# A minibinder on the helical surface of a DUF4325 protein

The surface covered by this binder is made largely of helices, with aromatic and aliphatic side chains set among charged ones and loops lying between them. It belongs to a DUF4325 domain-containing protein from Pseudomonadota. The binder, 73 residues long, meets it with three helices, a long central loop and a short tail.

Target sequence: MKTTKVIISTIVDGGICVAASDGQKVYRVIYDIITKGNRAEISFFGVTRMTTAFLNTAVGQLYGELEEGVIRKHLAPPVDYQDWHLARLKMVVERAKVFFADPPAIEKLFEDGRGDADE

Starting binder sequence: MSSEELIEAFFRVVRRIARENGGSMSFRELFRAAANQVDEENGLGDPNPPPETISDAEIEEFFRSVFDVDESQ

Structure prediction before any mutation:
């Protein structure tokens, strides 16, 4: 299994990672690496500003498209990070894992949209 | 705010948005809308580096829980 570095700052052409469209570019790169059977290694080199909205798009939505076990196997631990990069990534990933783990439970929330019997 | 509190707040927002939209959203749309809203409400929409840090123990736990780190010889 080949490991391919995903350098966020190169993909978004800068150190300011706030736009959802930039998040989609990073997501596509990671998704294509993983679906080709390779391992993606995210690098935070040069990332000086970053929102969780960017990370939800770039990394979080992977958990809605790929099985968690596939992501676990093909997404390498990130490199070139500062603590705050990891703190934000951890929150985004943990939340995404819980949300996408049980689609029937989420679909039930839509069905429970009536107000009469709710507690 | 702890990680558990943030996740609980996130799912309160998920339930509210899901009820208001009656199944007209995809799961991805619901995830992003709820995540972005709860993050904005808790000041995480600010792109500047926060004062918060993550301990070495938290990093190890996060890496072990999310990535396959046991492949080395």
């Amino acid at each position: 299994m080949k490991t391919t570095k995903v350098i966020i700052s190169t993909i978004v052409d800068g150190g300011i990672c706030v736009a959802a469209s930039d998040g989609q570019k990073v997501y596509r790169v990671i998704y294509d690496i993983i679906t080709k059977g390779n391992r993606a290694e995210i690098s935070f080199f040069g990332v000086t500003r970053m929102t969780t909205a960017f990370l939800n798009t770039a990394v979080g939505q992977l958990y809605g498209e790929l099985e968690e076990g596939v992501i676990r196997k093909h997404l390498a631990p990130p490199v070139d990070y500062q603590d705050w990069h990891l703190a934000r990534l951890k929150m985004v990933v943990e939340r995404a894992k819980v949300f996408f783990a049980d689609p029937p439970a989420i679909e039930k929330l839509f069905e429970d949209g009536r107000g009469d019997a709710d507690e | 705010m702890s990680s558990e509190e943030l996740i609980e707040a996130f799912f309160r927002v998920v339930r509210r948005i899901a009820r208001e939209n009656g199944g007209s959203m995809s799961f991805r749309e619901l995830f992003r809308a709820a995540a972005n809203q709860v993050d904005e409400e808790n000041g995480l929409g600010d792109p500047n580096p926060p004062p918060e840090t993550i301990s070495d123990a938290e990093i190890e736990e996060f890496f072990r829980s999310v990535f396959d780190v046991d492949e080395s010889q």

All structures and binding effects described here come from computational prediction, and none has been measured. Each round mutates the baseline, meaning the best design so far, and mutations always refer to the binder.

## The third helix and its partners across the interface

Round 1 makes P50A/F63Y, and predicted binding is level with the baseline. Binder Pro50 rests against target Trp84 and Arg88, which alanine hardly reaches, but binder Glu52 now meets that tryptophan and forms a salt bridge with the arginine. Binder Tyr63 keeps the phenylalanine's packing on target Pro77, Pro78 and Leu86, and trades packing on Tyr81 for a hydrogen bond. These gains may offset the losses, which include hydrogen bonds from the tail.

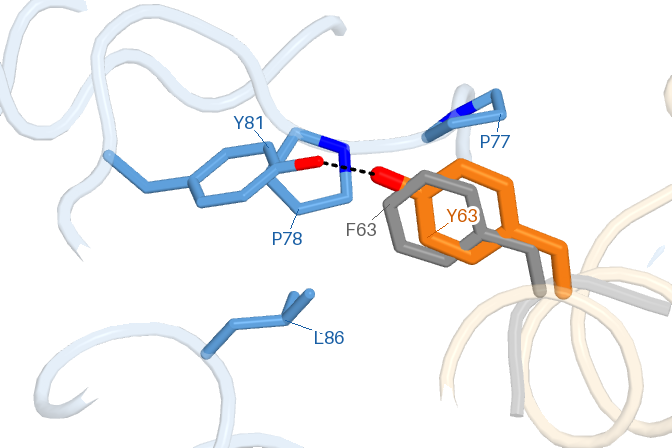
F63Y, with the old side chain in gray, the new one in orange, and target Pro77, Pro78, Tyr81 and Leu86 in blue. Here and below, any dashes link polar atoms that lie close in one sampled model; some don't hold up in repeat predictions, and the text doesn't count them.

In the S65D variant of round 2, the modelled interaction with the target is preserved. Serine and aspartate both make backbone hydrogen bonds with target Arg72 and Lys97. The added negative charge finds no salt bridge with either basic residue.

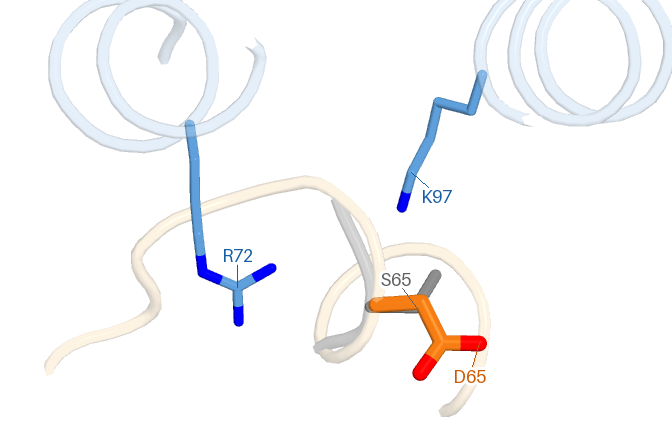
S65D beside target Arg72 and Lys97.

With I59T, in round 3, the binder's hold is expected to stay the same. Threonine, branched like isoleucine, still leans on target Leu86 from the third helix, and binder Phe62 now joins it there. A smaller, more polar side chain seems sufficient.

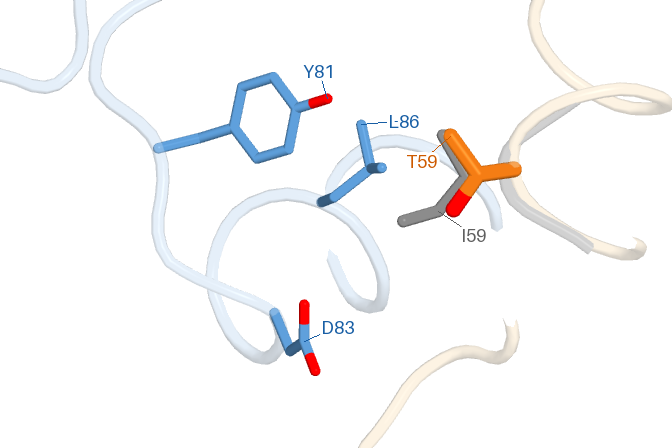
I59T with target Tyr81, Asp83 and Leu86.

Round 4 brings N36D/F63L, and the binder is predicted to stick much as before. In the second helix, binder Asn36 gives up its hydrogen bond to target Asn56. Binder Leu63 only grazes target Pro78, Tyr81 and Leu86, where the aromatic ring lay snugly. Neither original contact appears essential.

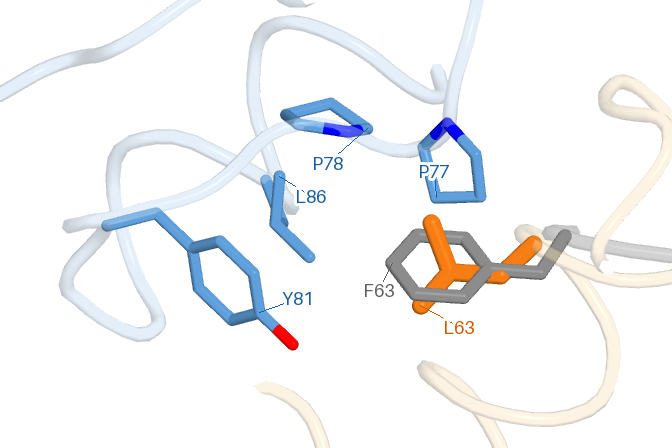
F63L among target Pro77, Pro78, Tyr81 and Leu86.

## The Phe99 patch and the target's arginines

Against the baseline, the A18Q/F31Y variant of round 5 is predicted to be an equally good binder. Binder Gln18, in the first helix, keeps target Phe110 but loses Leu109. Binder Tyr31, in the second, stays against target Gly60, Ala96, Phe99 and Phe100, losing Arg95 while adding a hydrogen bond to Asn56. The retained ring probably preserves the packing that matters.

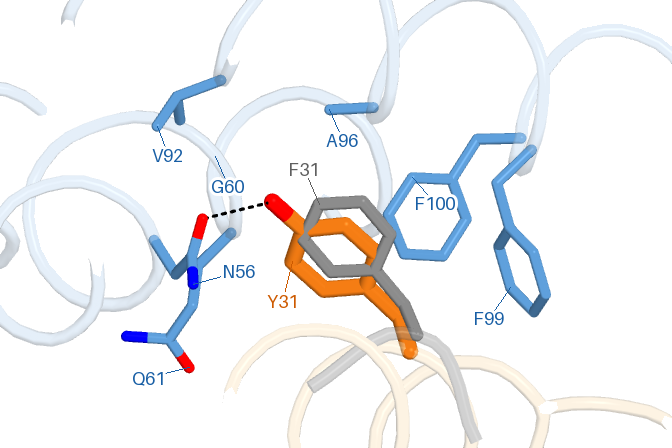
F31Y with target residues including Asn56, Ala96, Phe99 and Phe100.

Round 6 puts R64N on the binder, and computed binding is flat. This third-helix position meets target Arg72 through a backbone hydrogen bond, which asparagine keeps. The side chain itself seems to contribute little.

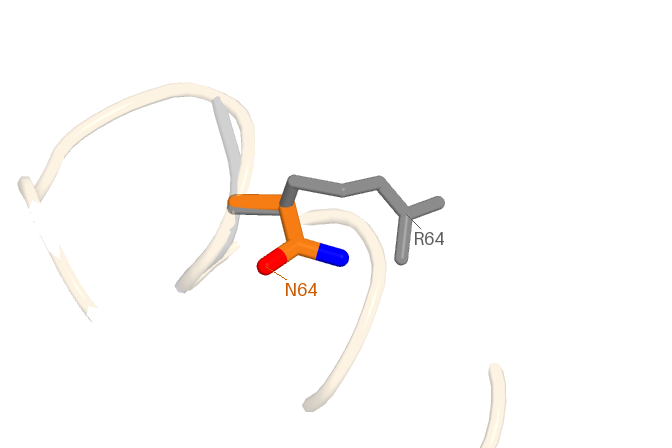
R64N, with no target residue near enough to be drawn.

In the F10Q variant of round 7, the predicted interaction is weakened. Binder Phe10, in the first helix, lies against target Arg95 and Phe99, whereas glutamine scarcely meets either. A flat ring suits both an aromatic neighbour and the long arm of an arginine, and a flexible amide is probably a poor substitute. New contacts nearby, such as binder Ile7 on target Val98, do not make up the difference, and the binder keeps Phe10.

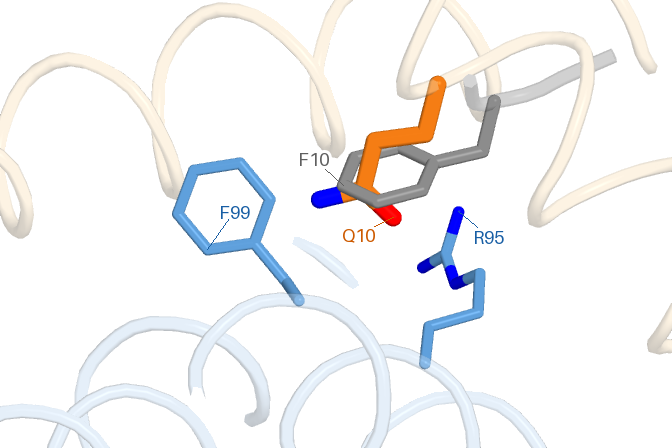
F10Q facing target Arg95 and Phe99.

With N48D, in round 8, the binder's grip is expected to hold steady. In the central loop, a hydrogen bond to target Arg49 becomes a salt bridge, while the backbone bond to target Arg88 remains. Pairing charges means stripping water from both, which may explain the lack of net gain. The baseline is still the starting design.

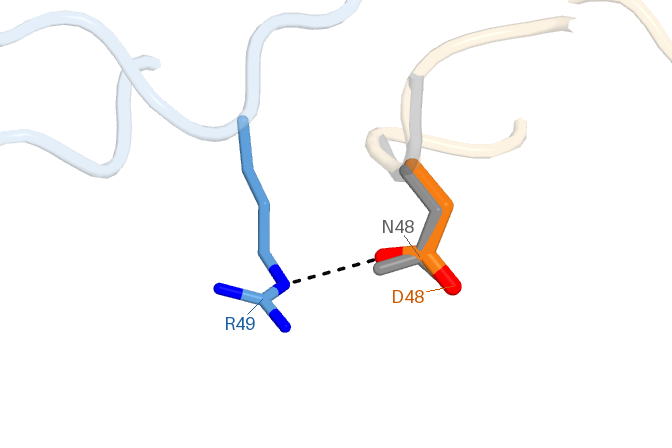
N48D next to target Arg49.

## The second helix and the tail

Round 9 tries R28M/F63D, and the binder is modelled as sticking about as tightly as before. Binder Arg28 forms a salt bridge with target Glu65; methionine instead spreads over target Gln61, Gly64, Glu65 and Phe100. Binder Asp63 abandons the phenylalanine's packing and merely brushes target Pro77. A gain at one site could be masking a loss at the other, but this pair cannot establish that.

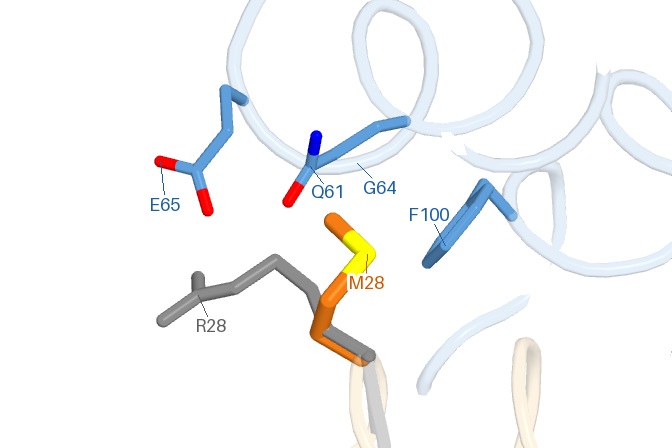
R28M with target Gln61, Gly64, Glu65 and Phe100.

Compared with the baseline, the A18I/D39H variant of round 10 is predicted to be a far weaker binder. In the baseline, binder Ala18 sits against target Leu109 and Phe110, while binder Asp39, in the second helix, hydrogen-bonds to target Thr52 and forms a salt bridge with Arg95. The variant cannot be placed reliably on the target, so its contacts are unknown. Loss of the carboxylate, crowding by isoleucine, or both could be responsible.

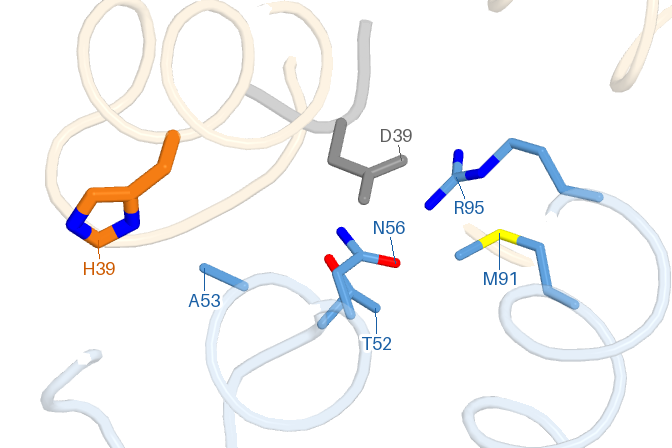
D39H laid onto the baseline's pose, near target Thr52, Ala53, Asn56, Met91 and Arg95.

Round 11 makes R28K, leaving predicted binding about where it was. Lysine keeps the positive charge and the salt bridge to target Glu65, and also reaches target Phe100. The exchange is conservative, and the extra contact brings no clear benefit.

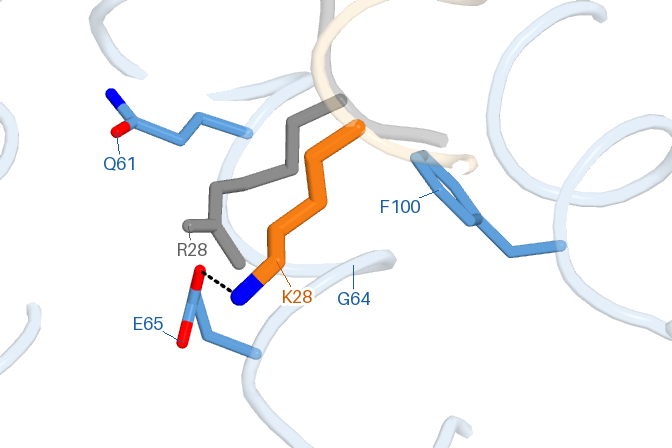
R28K beside target Gln61, Gly64, Glu65 and Phe100.

In the F27P/F67L variant of round 12, the computed interaction is maintained. Binder Phe27 covers target Pro103, Ile106, Glu107 and Phe110, of which proline retains only Ile106. Its place at the start of the second helix, where proline is readily accepted, may limit the damage. In the tail, binder Leu67 keeps target Leu75 and Pro77 but loses Ala76 and Pro78. A new salt bridge from binder Asp68 to target Arg72 may help compensate.

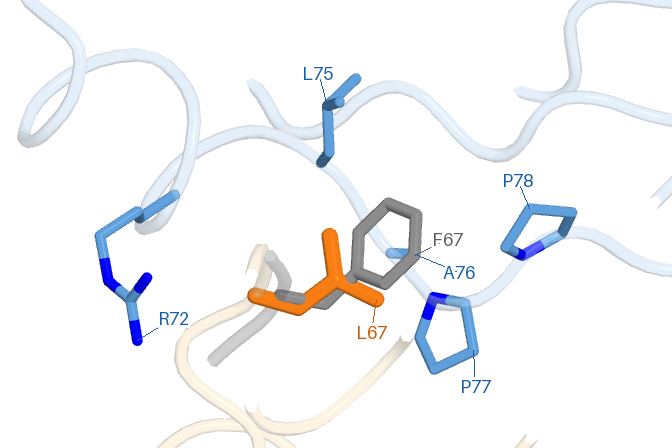
F67L with target Arg72, Leu75, Ala76, Pro77 and Pro78.

With D39Y/E71A, in round 13, the binder's hold is expected to loosen greatly. No trustworthy bound arrangement emerges for this variant. Binder Glu71, in the tail, only skims target Arg39 in the baseline, whereas a bulky, neutral tyrosine cannot reproduce the salt bridge from binder Asp39 to target Arg95. Since round 10 also removes that aspartate, its loss is the likeliest cause, although it is never mutated alone.

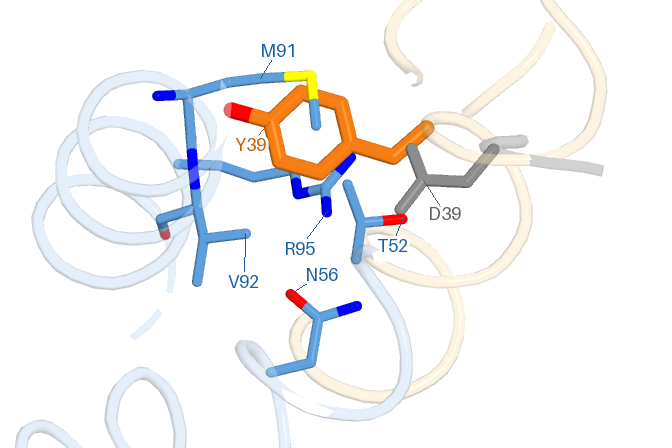
D39Y laid onto the baseline's pose, near target Thr52, Asn56, Met91, Val92 and Arg95.

Round 14 combines R28V/N48D, and the binder is predicted to stick more tightly. Binder Val28 gives up the salt bridge to target Glu65 and settles against Gln61, Gly64 and Phe100, while nearby binder Phe31 gains contact with target Asn56. Binder Asp48 again pairs with target Arg49.

Because N48D alone is neutral, the gain points to valine, either by itself or together with the aspartate. A compact hydrophobic group may fill this site with less loss of freedom than the long chains of arginine, lysine or methionine. Both mutations enter the baseline.

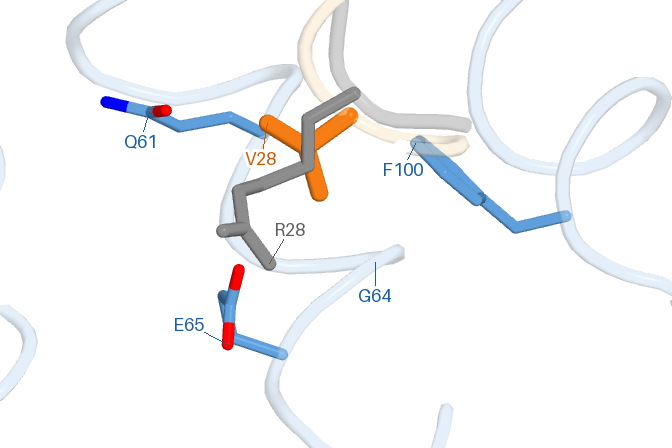
R28V with target Gln61, Gly64, Glu65 and Phe100.

## The central loop and the outer helices

Against this new baseline, the D46S variant of round 15 is predicted to be the stronger binder. Serine keeps the loop's backbone hydrogen bond to target Arg88. Nearby, binder Leu44 loses its packing on target Met91, as does binder Pro47 on target Arg49, so the contacts do not explain the gain. Relief of repulsion with binder Asp48 is one possibility. D46S is carried forward.

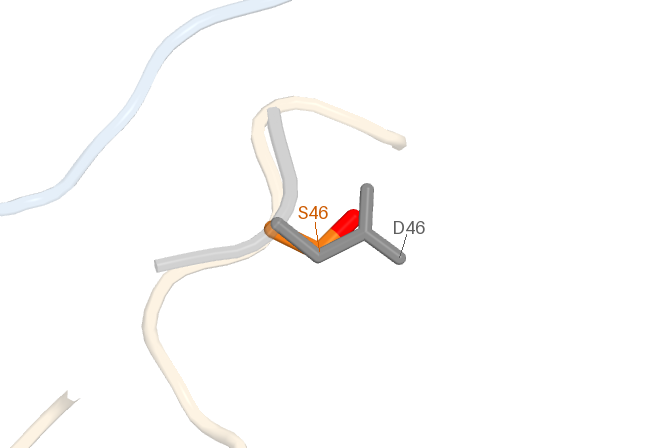
D46S, with no target residue close enough to appear.

Round 16 places R15E on the binder, and modelled binding stays level. Glutamate lies against target Leu109 as arginine does, suggesting that this first-helix contact uses the side chain's carbon stem more than its charge. Binder Gly22 adds a backbone hydrogen bond to target Arg114 without evident benefit.

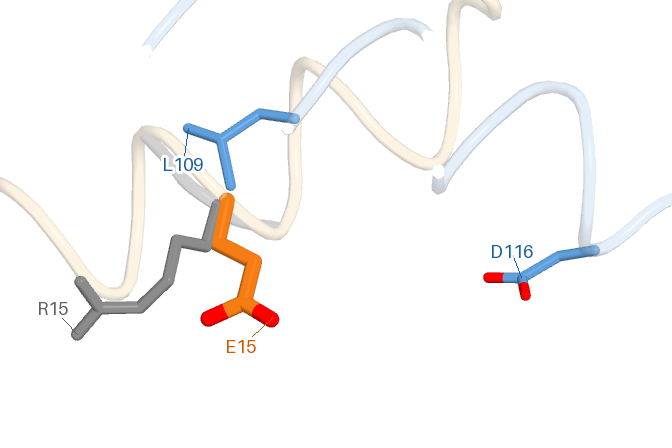
R15E with target Leu109 and Asp116.

In the L44T variant of round 17, the predicted interaction is weakened. Both leucine and threonine make only glancing contact with target Thr52, so the contacts offer no explanation. The shorter, more polar side chain might alter the shape of the central loop. The binder keeps Leu44.

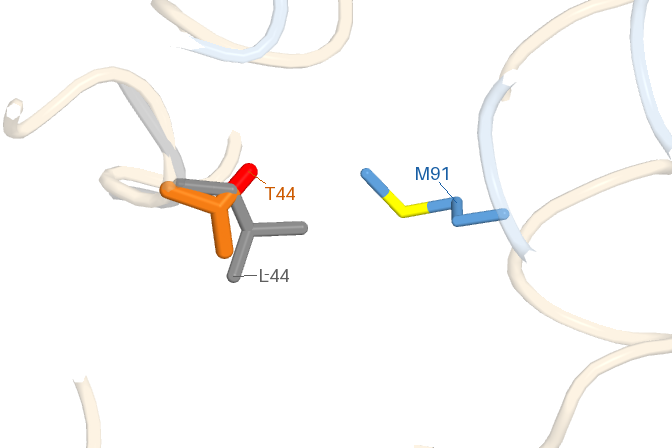
L44T near target Met91.

With R15E/S65D, in round 18, the binder's hold is expected to remain as it is. Binder Glu15 still rests on target Leu109, and binder Asp65 keeps the backbone bonds to target Arg72 and Lys97. These mutations, each neutral in its own round, are also neutral together, and neither is adopted.

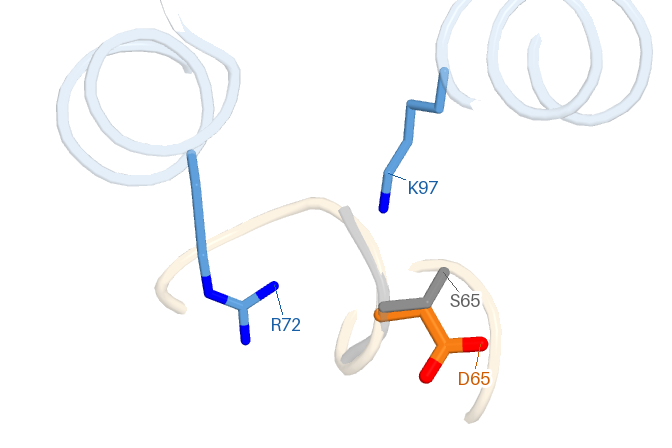
S65D alongside target Arg72 and Lys97.

## The interface as a whole

The best design carries R28V/D46S/N48D. It is predicted to bind far better than the starting design, and its interface is modelled with confidence.

Final binder sequence: MSSEELIEAFFRVVRRIARENGGSMSFVELFRAAANQVDEENGLGSPDPPPETISDAEIEEFFRSVFDVDESQ

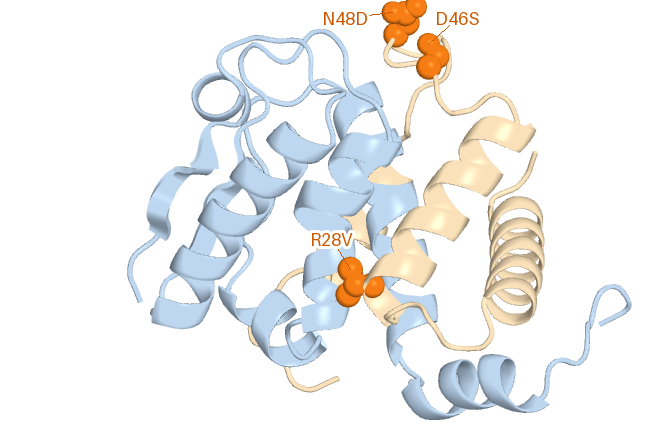
The final complex, with the target in pale blue, the binder in pale orange, and side chains that differ from the start as orange spheres.

The predictions favor hydrophobic cover over target Phe99 and Phe100, supplied by binder Phe10, Phe11, Val14, Leu30 and Phe31. Binder position 10 does better with a ring than with an amide, and position 31 accepts tyrosine. At binder position 28, the preferred design has a compact valine in place of a long, charged side chain.

They also favor keeping binder Asp39 against target Thr52 and Arg95, although that evidence comes from paired mutations. In the binder's central loop, the best combination is Leu44, Ser46 and Asp48, with backbone hydrogen bonds to target Arg88 and a salt bridge to target Arg49. The third helix and tail cover target Leu86, Pro77 and Pro78 with more latitude: binder positions 59, 63, 64, 65 and 67 all tolerate the substitutions tried.

The changes to avoid, on these predictions, are polar replacements for binder Phe10 or Leu44 and ring-bearing replacements for binder Asp39. An extra hydrogen bond or salt bridge is not, by itself, a reason to expect tighter binding to this target.